# Nanobody substitutions against a nuclear transport factor 2 family protein

The target is a nuclear transport factor 2 family protein from a Chloroflexota bacterium.

Target sequence: MAPLEIDPPTAARAFADAYFNLLRRGADGSLVLSRDHWRLEEATRDTFRFSAREEDAPDLEVRLDDVERLVWDRLPRQQVRSQIRFVLVSGDLWTFSGAVDESALPDRAVAP

Starting nanobody, numbered sequentially along the chain: EVQLVESGGGLVQAGGSLRLSCVASGIIISENYIAWYRQPPGNERDWVATIHEEETWYADSVKGRFTVSRDNAKNTLYLQMNSLEPEDTATYYCWDFYNDIWGQGTLVTVSS

Backbone model:
Amino acid sequence: MAPLEIDPPTAARAFADAYFNLLRRGADGSLVLSRDHWRLEEATRDTFRFSAREEDAPDLEVRLDDVERLVWDRLPRQQVRSQIRFVLVSGDLWTFSGAVDESALPDRAVAP
Amino acid sequence: EVQLVESGGGLVQAGGSLRLSCVASGIIISENYIAWYRQPPGNERDWVATIHEEETWYADSVKGRFTVSRDNAKNTLYLQMNSLEPEDTATYYCWDFYNDIWGQGTLVTVSS
């Protein structure tokens, strides 16, 4: 129910070997919605690198110095997928939606 | 299970109007990012508009002519299309970002 802040190693495990849709929300209220899919290929101390499933879609790289916090979120009700959100220092928000490996997430109670 | 069903497509003359519907089941559309896409004959699906809560976003090609709205009681999304042009001819789809689910589409043909 409530969003859970997670650290980069936890997020990397939660991405697992699955493909995620991406939504980018700009601090200015702009939206970039993509029907393409990305999989985490490499997570280092400095970056997360994603490969696109679709041939014409670009690969992505997120520098962790640009990330203020990482959040795991699962909306209640009929949602079958979870989200991993990158809250960027710019105020931008990147939301990856997909089959999160929930066994990688902390065993903490969700606040009511 | 999540299901989206579009309707309201048809043949209309240039300058005319149509209202498309997308009826959702298995999700609560007021909580999701739901988008309209369109696929012109022989082309890829192009983003048209997105709604999330009280916010809407539109592709430049449809701004001022198309309006997205939602009826939460009917769990239905609408696309009001005004000042239609032959270039608006396409199959129109609704898409749920969180679950990566598409409707079957509804065909709009705009004749000159």

All structures and effects described here are computed from predicted interfaces, and none is measured.

## Design 1: G26N/A35Y/F97T/N99I

The starting nanobody is the first parent sequence. Its Phe97 lies against target Asn21, Leu22, Leu23, Leu33, Thr95 and Ser97. Ala35 grazes target Leu33, Asn99 skims target Gln79, Val80 and Arg81, and Gly26 has no stable contact.

Predicted binding is greatly reduced, and the complex cannot be modelled reliably. Losing the Phe97 ring is a plausible cause, since threonine covers much less surface, but the other substitutions may contribute.

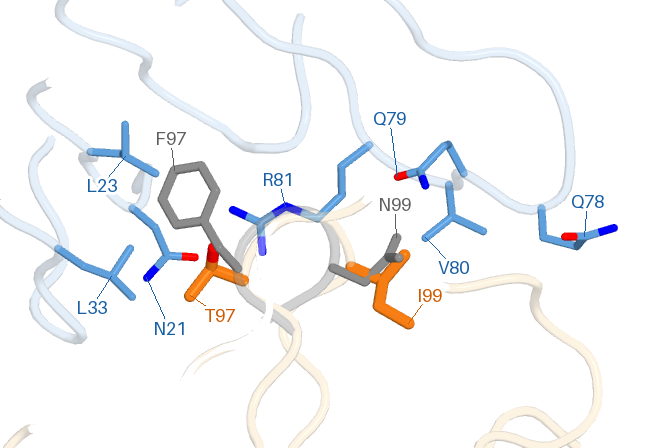
F97T/N99I laid onto the parent's pose near target Asn21, Leu23, Leu33 and Arg81, with old side chains gray, new ones orange and target residues blue. Each close-up shows one of several predicted models, with close polar atoms joined by dashes; the text counts only contacts that most of the models share.

## Design 2: Y33E/T50P

Binder Tyr33 rests on target Leu23 and hydrogen-bonds to target Arg25, while Thr50 contacts target Leu31 and Leu33.

This design ranks far lower, with no dependable binding position. Glutamate could pair with arginine but would bring charge next to a leucine, and proline may distort the strand leading into CDR2.

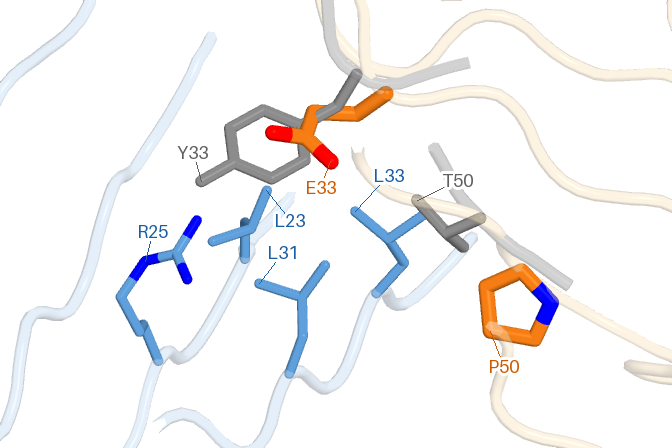
Y33E/T50P beside target Leu23, Arg25, Leu31 and Leu33.

## Design 3: N32R/Y33E/T50V/D100T

Binder Tyr33 and Thr50, which face the target's leucines, change together with Asn32, which brushes target Leu75, and Asp100, which contacts target Asn21 and hydrogen-bonds to target His37.

Computed binding goes down steeply, and the new contacts are uncertain. Glutamate beside target Leu23 is again suspect, as is the removal of the carboxylate that serves His37.

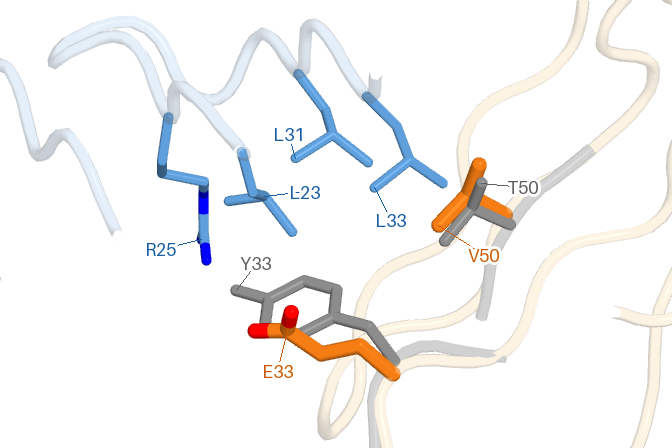
Y33E/T50V superimposed on the parent's pose, with target Leu23, Arg25, Leu31 and Leu33.

## Design 4: Y33T/T50V/Y98N/N99D

Substitutions at binder Tyr33 and Thr50 now accompany two in CDR3. There, Tyr98 lies against target Leu75 and Gln83 with a backbone hydrogen bond to Ser97, while Asn99 makes only glancing contact.

Predicted binding is improved, and this becomes the parent sequence. Thr33 still meets target Leu23 but gives up the Arg25 bond, and Val50 sits on target Leu33. Asn98 keeps the contacts with target Leu75 and Ser97 and adds a backbone bond to Arg81, while Asp99 stays peripheral. Binder His52 now reaches target Leu23 and Leu31, although Phe97 loses target Thr95. Smaller side chains may let the loops settle closer, but no substitution can be credited alone.

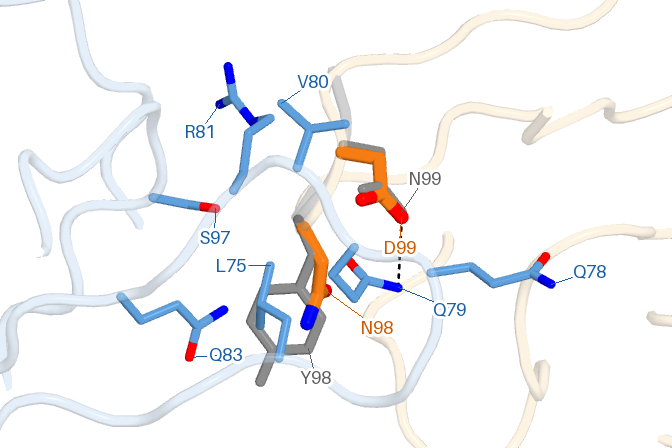
Y98N/N99D among target Leu75, Arg81, Gln83 and Ser97.

## Design 5: W57F

In CDR2, Trp57 lies across target Arg25 and Leu31 and hydrogen-bonds to the backbone of target Gly29.

The calculation favors phenylalanine, which is carried forward. Phe57 retains only the Leu31 contact, and binder Arg45 gains a backbone hydrogen bond to target Arg35. The Gly29 bond appears dispensable, perhaps because a smaller ring covers the leucine while letting the framework sit better.

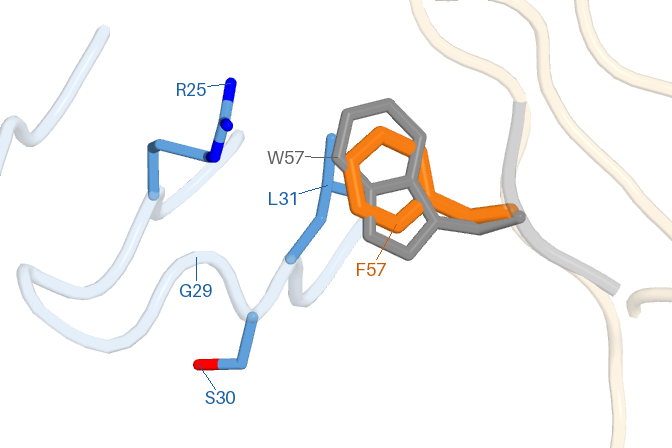
W57F with target Arg25, Gly29, Ser30 and Leu31.

## Design 6: E31S/N32D/F97P/N98Y

Binder Glu31 and Asn32 lightly touch the target loop around Leu75. Phe97 occupies the patch around target Leu22, Leu23 and Leu33, and Asn98 makes backbone bonds to target Arg81 and Ser97.

The result ranks far below the parent sequence and has no credible pose. Proline removes the aromatic ring and constrains the backbone, which could also disrupt the bonds of neighboring position 98.

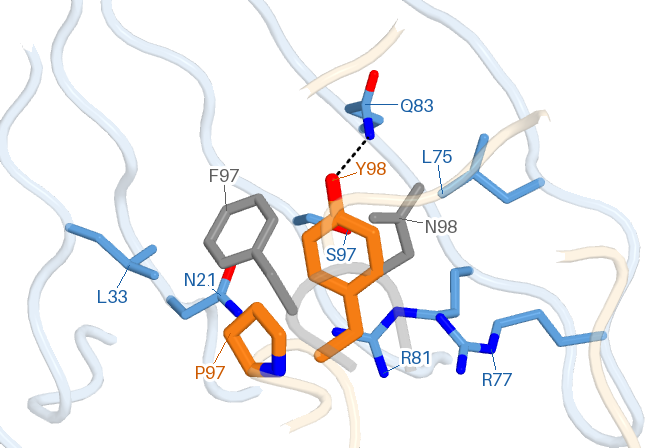
F97P/N98Y near target Asn21, Leu33, Leu75, Arg81 and Ser97.

## Design 7: H52Y/D99N

In the parent sequence, His52 contacts target Leu23 and Leu31, and Asp99 is now modelled with a hydrogen bond to target Gln78.

Computed binding goes up, and both substitutions join the parent sequence. Tyr52 keeps the leucine contacts and extends to target Arg25, whereas Asn99 only grazes target Gln78 and Arg81. Binder Glu44 gains a salt bridge to target Arg35, and Asn98 a hydrogen bond to target Gln83. The larger ring probably covers the leucine patch better, although its effect is not separated from that of D99N.

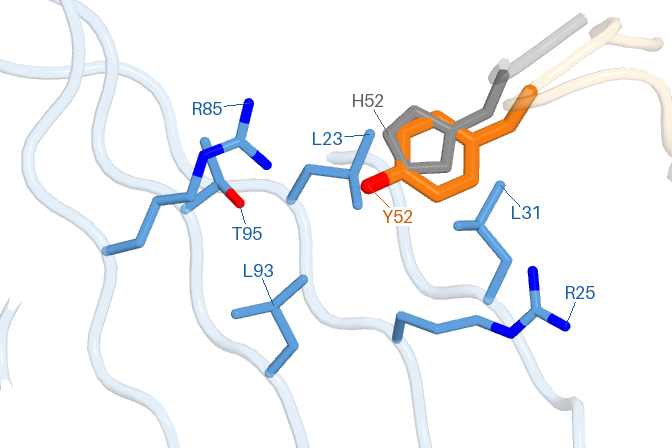
H52Y with target Leu23, Arg25, Leu31, Arg85, Leu93 and Thr95.

## Design 8: I27L/N32Q/F57Y/D100Y

Binder Ile27 and Asn32 just reach target Arg77 and Leu75, respectively. Phe57 covers target Leu31, and Asp100 hydrogen-bonds to target His37.

The combination is strongly disfavored by the calculation, which finds no convincing complex. A bulky, neutral tyrosine may fit poorly in the aspartate's polar site, though any of these changes could matter.

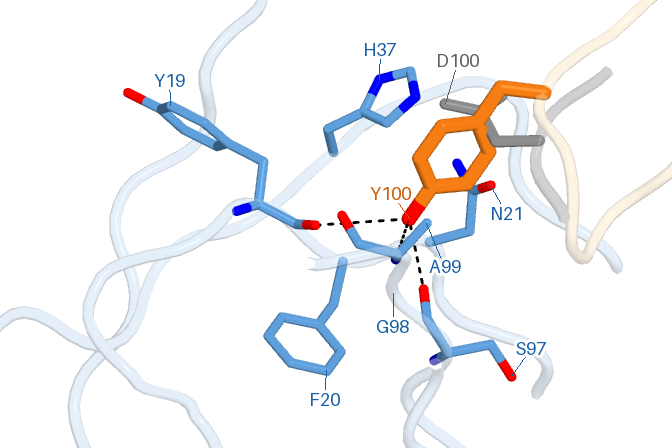
D100Y near target Tyr19, Phe20, Asn21, His37 and Ser97.

## Design 9: F57G/D100S

These substitutions remove the binder's ring on target Leu31 and shorten the side chain bonded to target His37.

Predicted binding falls sharply, leaving the nanobody's placement unresolved. Glycine offers no side chain for packing and serine may not reach the histidine, so separate parts of the interface could weaken together.

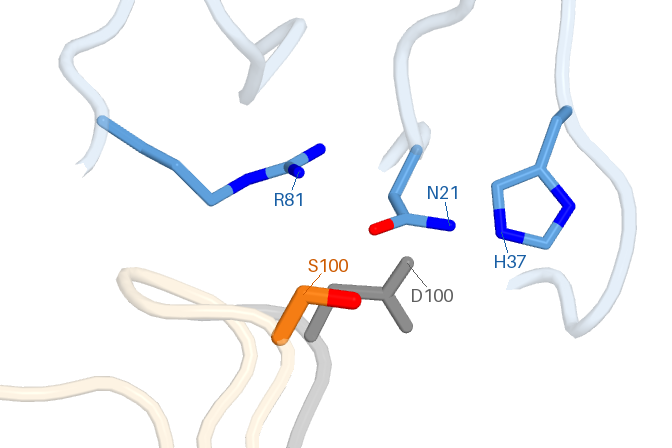
D100S beside target Asn21, His37 and Arg81.

## Design 10: Y52H/D100S

Binder Tyr52, which spans target Leu23, Arg25 and Leu31, reverts to histidine, and Asp100, the partner of target His37, again becomes serine.

The pair ranks much lower. His52 keeps the leucines but loses Arg25, and Ser100 bonds to target Asn21 in place of His37. The salt bridge from binder Glu44 to target Arg35 also disappears. Each substitution surrenders a direct contact, so both may contribute.

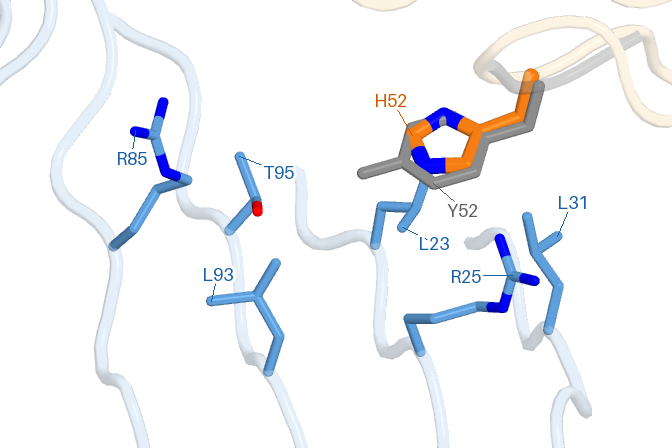
Y52H facing target Leu23, Arg25 and Leu31.

## Design 11: I28T/D100Q

Ile28 in CDR1 leans on target Arg77, while Asp100 in CDR3 holds target His37.

Computed binding goes down substantially. Thr28 has no lasting contact, and Gln100 leaves His37 to bond with target Asn21 and the Ser97 backbone. Binder Glu53 gains a salt bridge to target Arg85, but Val50 loses target Leu33 and Trp95 loses target Ser34 and Arg35. The new polar bonds apparently fail to compensate.

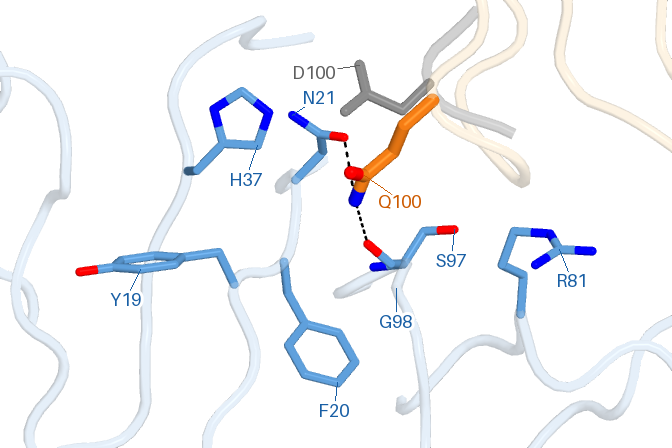
D100Q among target Asn21, His37, Arg81 and Ser97.

## Design 12: T33Y/I34M/V50T/N98Y

Three starting residues return, alongside a change at binder Ile34, which has no stable target contact. Thr33 grazes target Leu23, Val50 rests on target Leu33, and Asn98 bonds to target Gln78, Arg81, Gln83 and Ser97.

Predicted binding is greatly reduced. Tyr33 regains target Arg25, Thr50 shifts to target Leu31, Tyr98 loses the Gln78 and Gln83 bonds, and Met34 stays uninvolved. Binder Tyr52 loses its packing on target Leu23, Arg25 and Leu31, suggesting that the tyrosines at 33 and 52 compete for space in this variant.

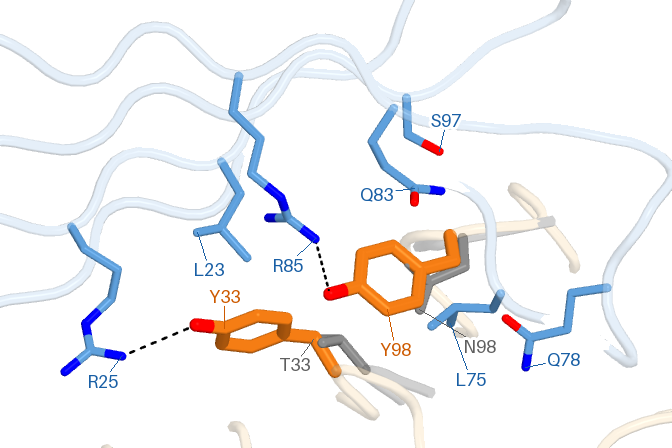
T33Y/N98Y with target Leu23, Arg25, Leu75, Gln83 and Ser97.

## Design 13: G26S

Gly26, at the start of CDR1, makes marginal contact with target Arg77.

Predicted binding is essentially unchanged, and the parent sequence keeps glycine. Ser26 has no persistent partner on the target, consistent with a peripheral position that tolerates a small side chain.

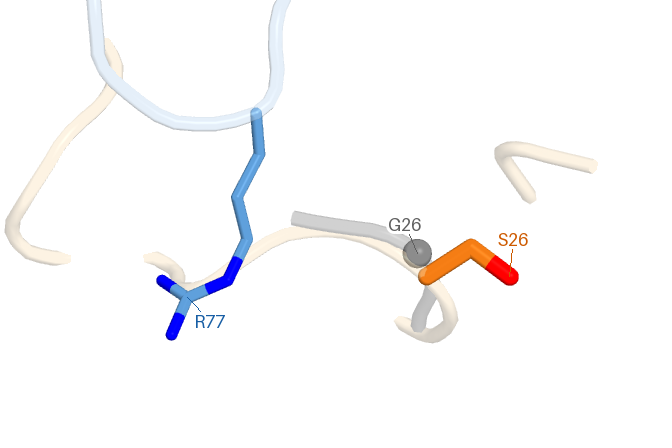
G26S and target Arg77.

## Design 14: F97S/N98K

Binder Phe97 fills the leucine-rich patch beside target Asn21, while Asn98 contacts target Leu75 and bonds to the adjoining loop and strands.

The design ranks far lower and yields no trustworthy pose. As with threonine and proline, serine at 97 probably leaves nonpolar surface uncovered. Lysine also brings positive charge near target Arg81.

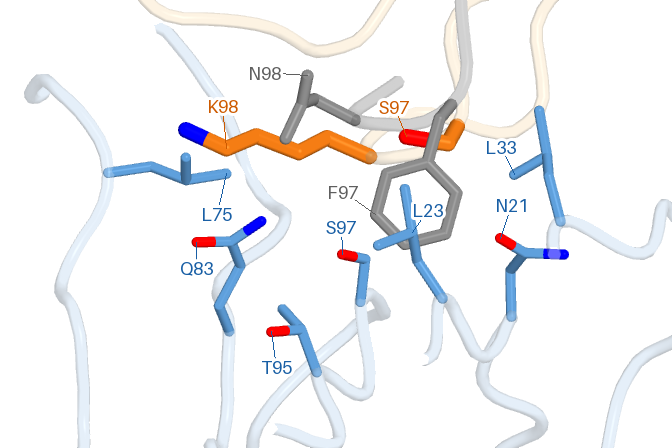
F97S/N98K near target Asn21, Leu23, Leu33, Leu75 and Gln83.

## Design 15: G26K/T33Y

Both replaced binder residues touch the target lightly, Gly26 at Arg77 and Thr33 at Leu23.

The calculation strongly disfavors the pair. Lys26 remains marginal, while Tyr33 contacts target Leu23 and bonds to Arg25. Binder Tyr37 and Trp47 replace Val50 on target Leu33, and binder Glu44 and Arg45 lose their bonds to target Arg35, with the two arginines now close together. The large tyrosine may shift the framework, though repulsion between Lys26 and target Arg77 cannot be excluded.

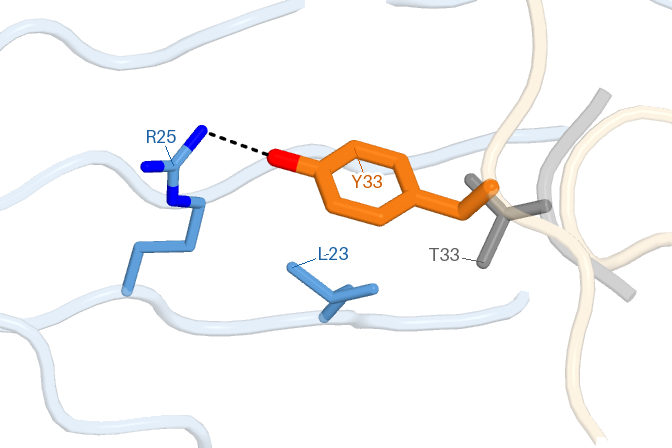
T33Y beside target Leu23 and Arg25.

## Design 16: D100E

Binder Asp100, hydrogen-bonded to target His37, is lengthened by one methylene group with its charge preserved.

Computed binding drops steeply. Glu100 still bonds to His37 and also contacts target Asn21, and binder Tyr52, Glu53 and Phe97 gain polar interactions. However, Ile28, Glu44 and Val50 lose target Arg77, Arg35 and Leu33, respectively. This isolated substitution indicates that charge alone is insufficient, perhaps because the extra length displaces the nanobody.

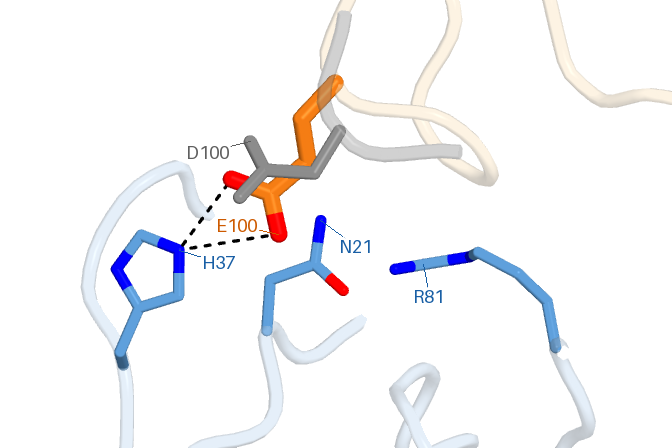
D100E with target Asn21, His37 and Arg81.

## Design 17: N32F/F57Y/W95Q/F97Y

Binder Trp95 spans target Asn21, Leu33, Ser34 and Arg35, next to Phe97 on the leucine patch. Asn32 brushes target Leu75, and Phe57 covers target Leu31.

This variant ranks far below the parent sequence. Phe32 meets target Leu75 and Pro76, Tyr57 keeps Leu31, and Tyr97 gains hydrogen bonds but loses target Thr95 and Ser97. Gln95 scarcely reaches Asn21, and binder Tyr37 and Glu55 lose target Arg35 and Arg25, respectively. Removing the broad tryptophan surface may outweigh the gains.

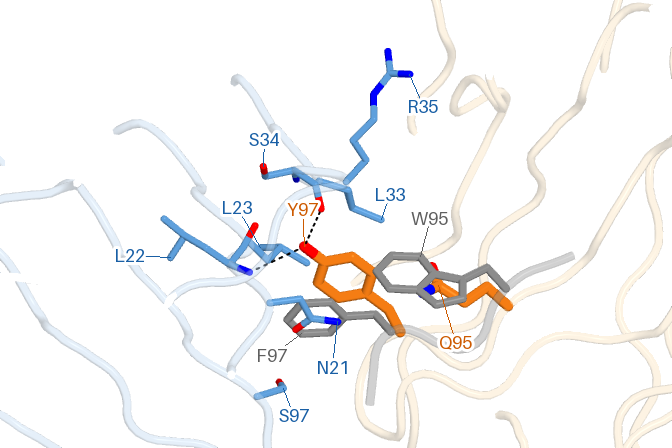
W95Q/F97Y among target Asn21, Leu22, Leu23, Leu33, Ser34 and Arg35.

## Design 18: D100P

Proline replaces the binder aspartate that hydrogen-bonds to target His37.

Predicted binding is severely reduced, and no reliable arrangement emerges. The proline side chain cannot make that bond, and its rigid ring may also reshape CDR3.

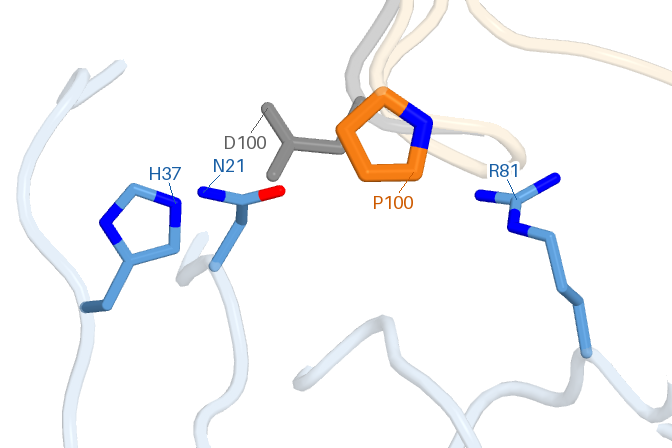
D100P near target Asn21, His37 and Arg81.

## Design 19: E31M

In the parent sequence, Glu31 of CDR1 rests against target Pro76.

Methionine ranks lower and is not retained. It preserves the Pro76 contact, but binder Asn98 loses its bonds to target Gln78 and Gln83. The local contacts do not explain this indirect loss.

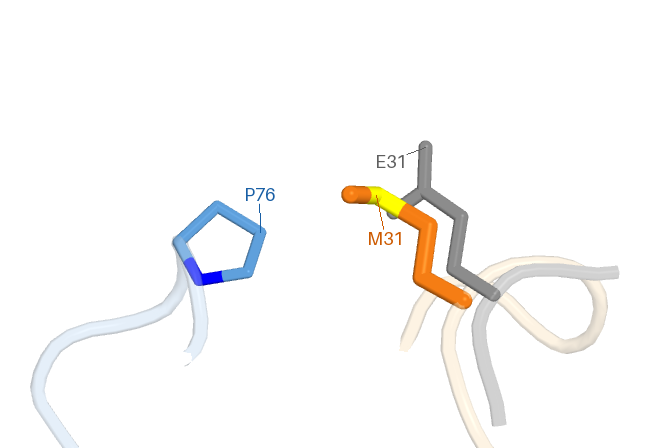
E31M beside target Pro76.

## The Y33T/T50V/H52Y/W57F/Y98N nanobody

Design 7 is the best overall, ranking far higher than the start with a confidently predicted interface. Its position 99 has returned to the original asparagine.

Final sequence: EVQLVESGGGLVQAGGSLRLSCVASGIIISENTIAWYRQPPGNERDWVAVIYEEETFYADSVKGRFTVSRDNAKNTLYLQMNSLEPEDTATYYCWDFNNDIWGQGTLVTVSS

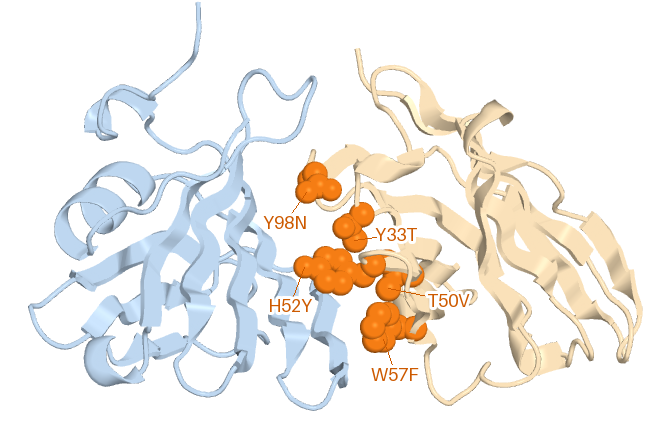
The final complex, with the target pale blue, the binder pale orange and side chains that differ from the start as orange spheres.

The predictions favor a binder that covers target Leu23, Leu31 and Leu33 with well-fitted aromatic and nonpolar side chains: Trp95 and Phe97 in CDR3, and Val50, Tyr52 and Phe57 in CDR2. Phenylalanine outranks tryptophan at 57. The support for Val50, Tyr52 and a small Thr33 comes only from combined substitutions.

Around this core, the favored polar residues are short, with Asn98 bonding to target Gln78, Arg81, Gln83 and Ser97, largely through backbone, and Asp100 to target His37. Binder Glu44 and Glu55 pair with target Arg35 and Arg25, framework Tyr37, Arg45 and Trp102 also contact Arg35, and Ile28 rests on target Arg77.

The calculations argue against replacing binder Asp100, even with glutamate, and against methionine at 31. They also disfavor combinations that remove the rings at 57, 95 or 97, put glutamate or tyrosine at 33, or introduce proline at the interface. Added hydrogen bonds and salt bridges tend to bring no predicted benefit when they come at the cost of packing on the target's leucines and Arg35.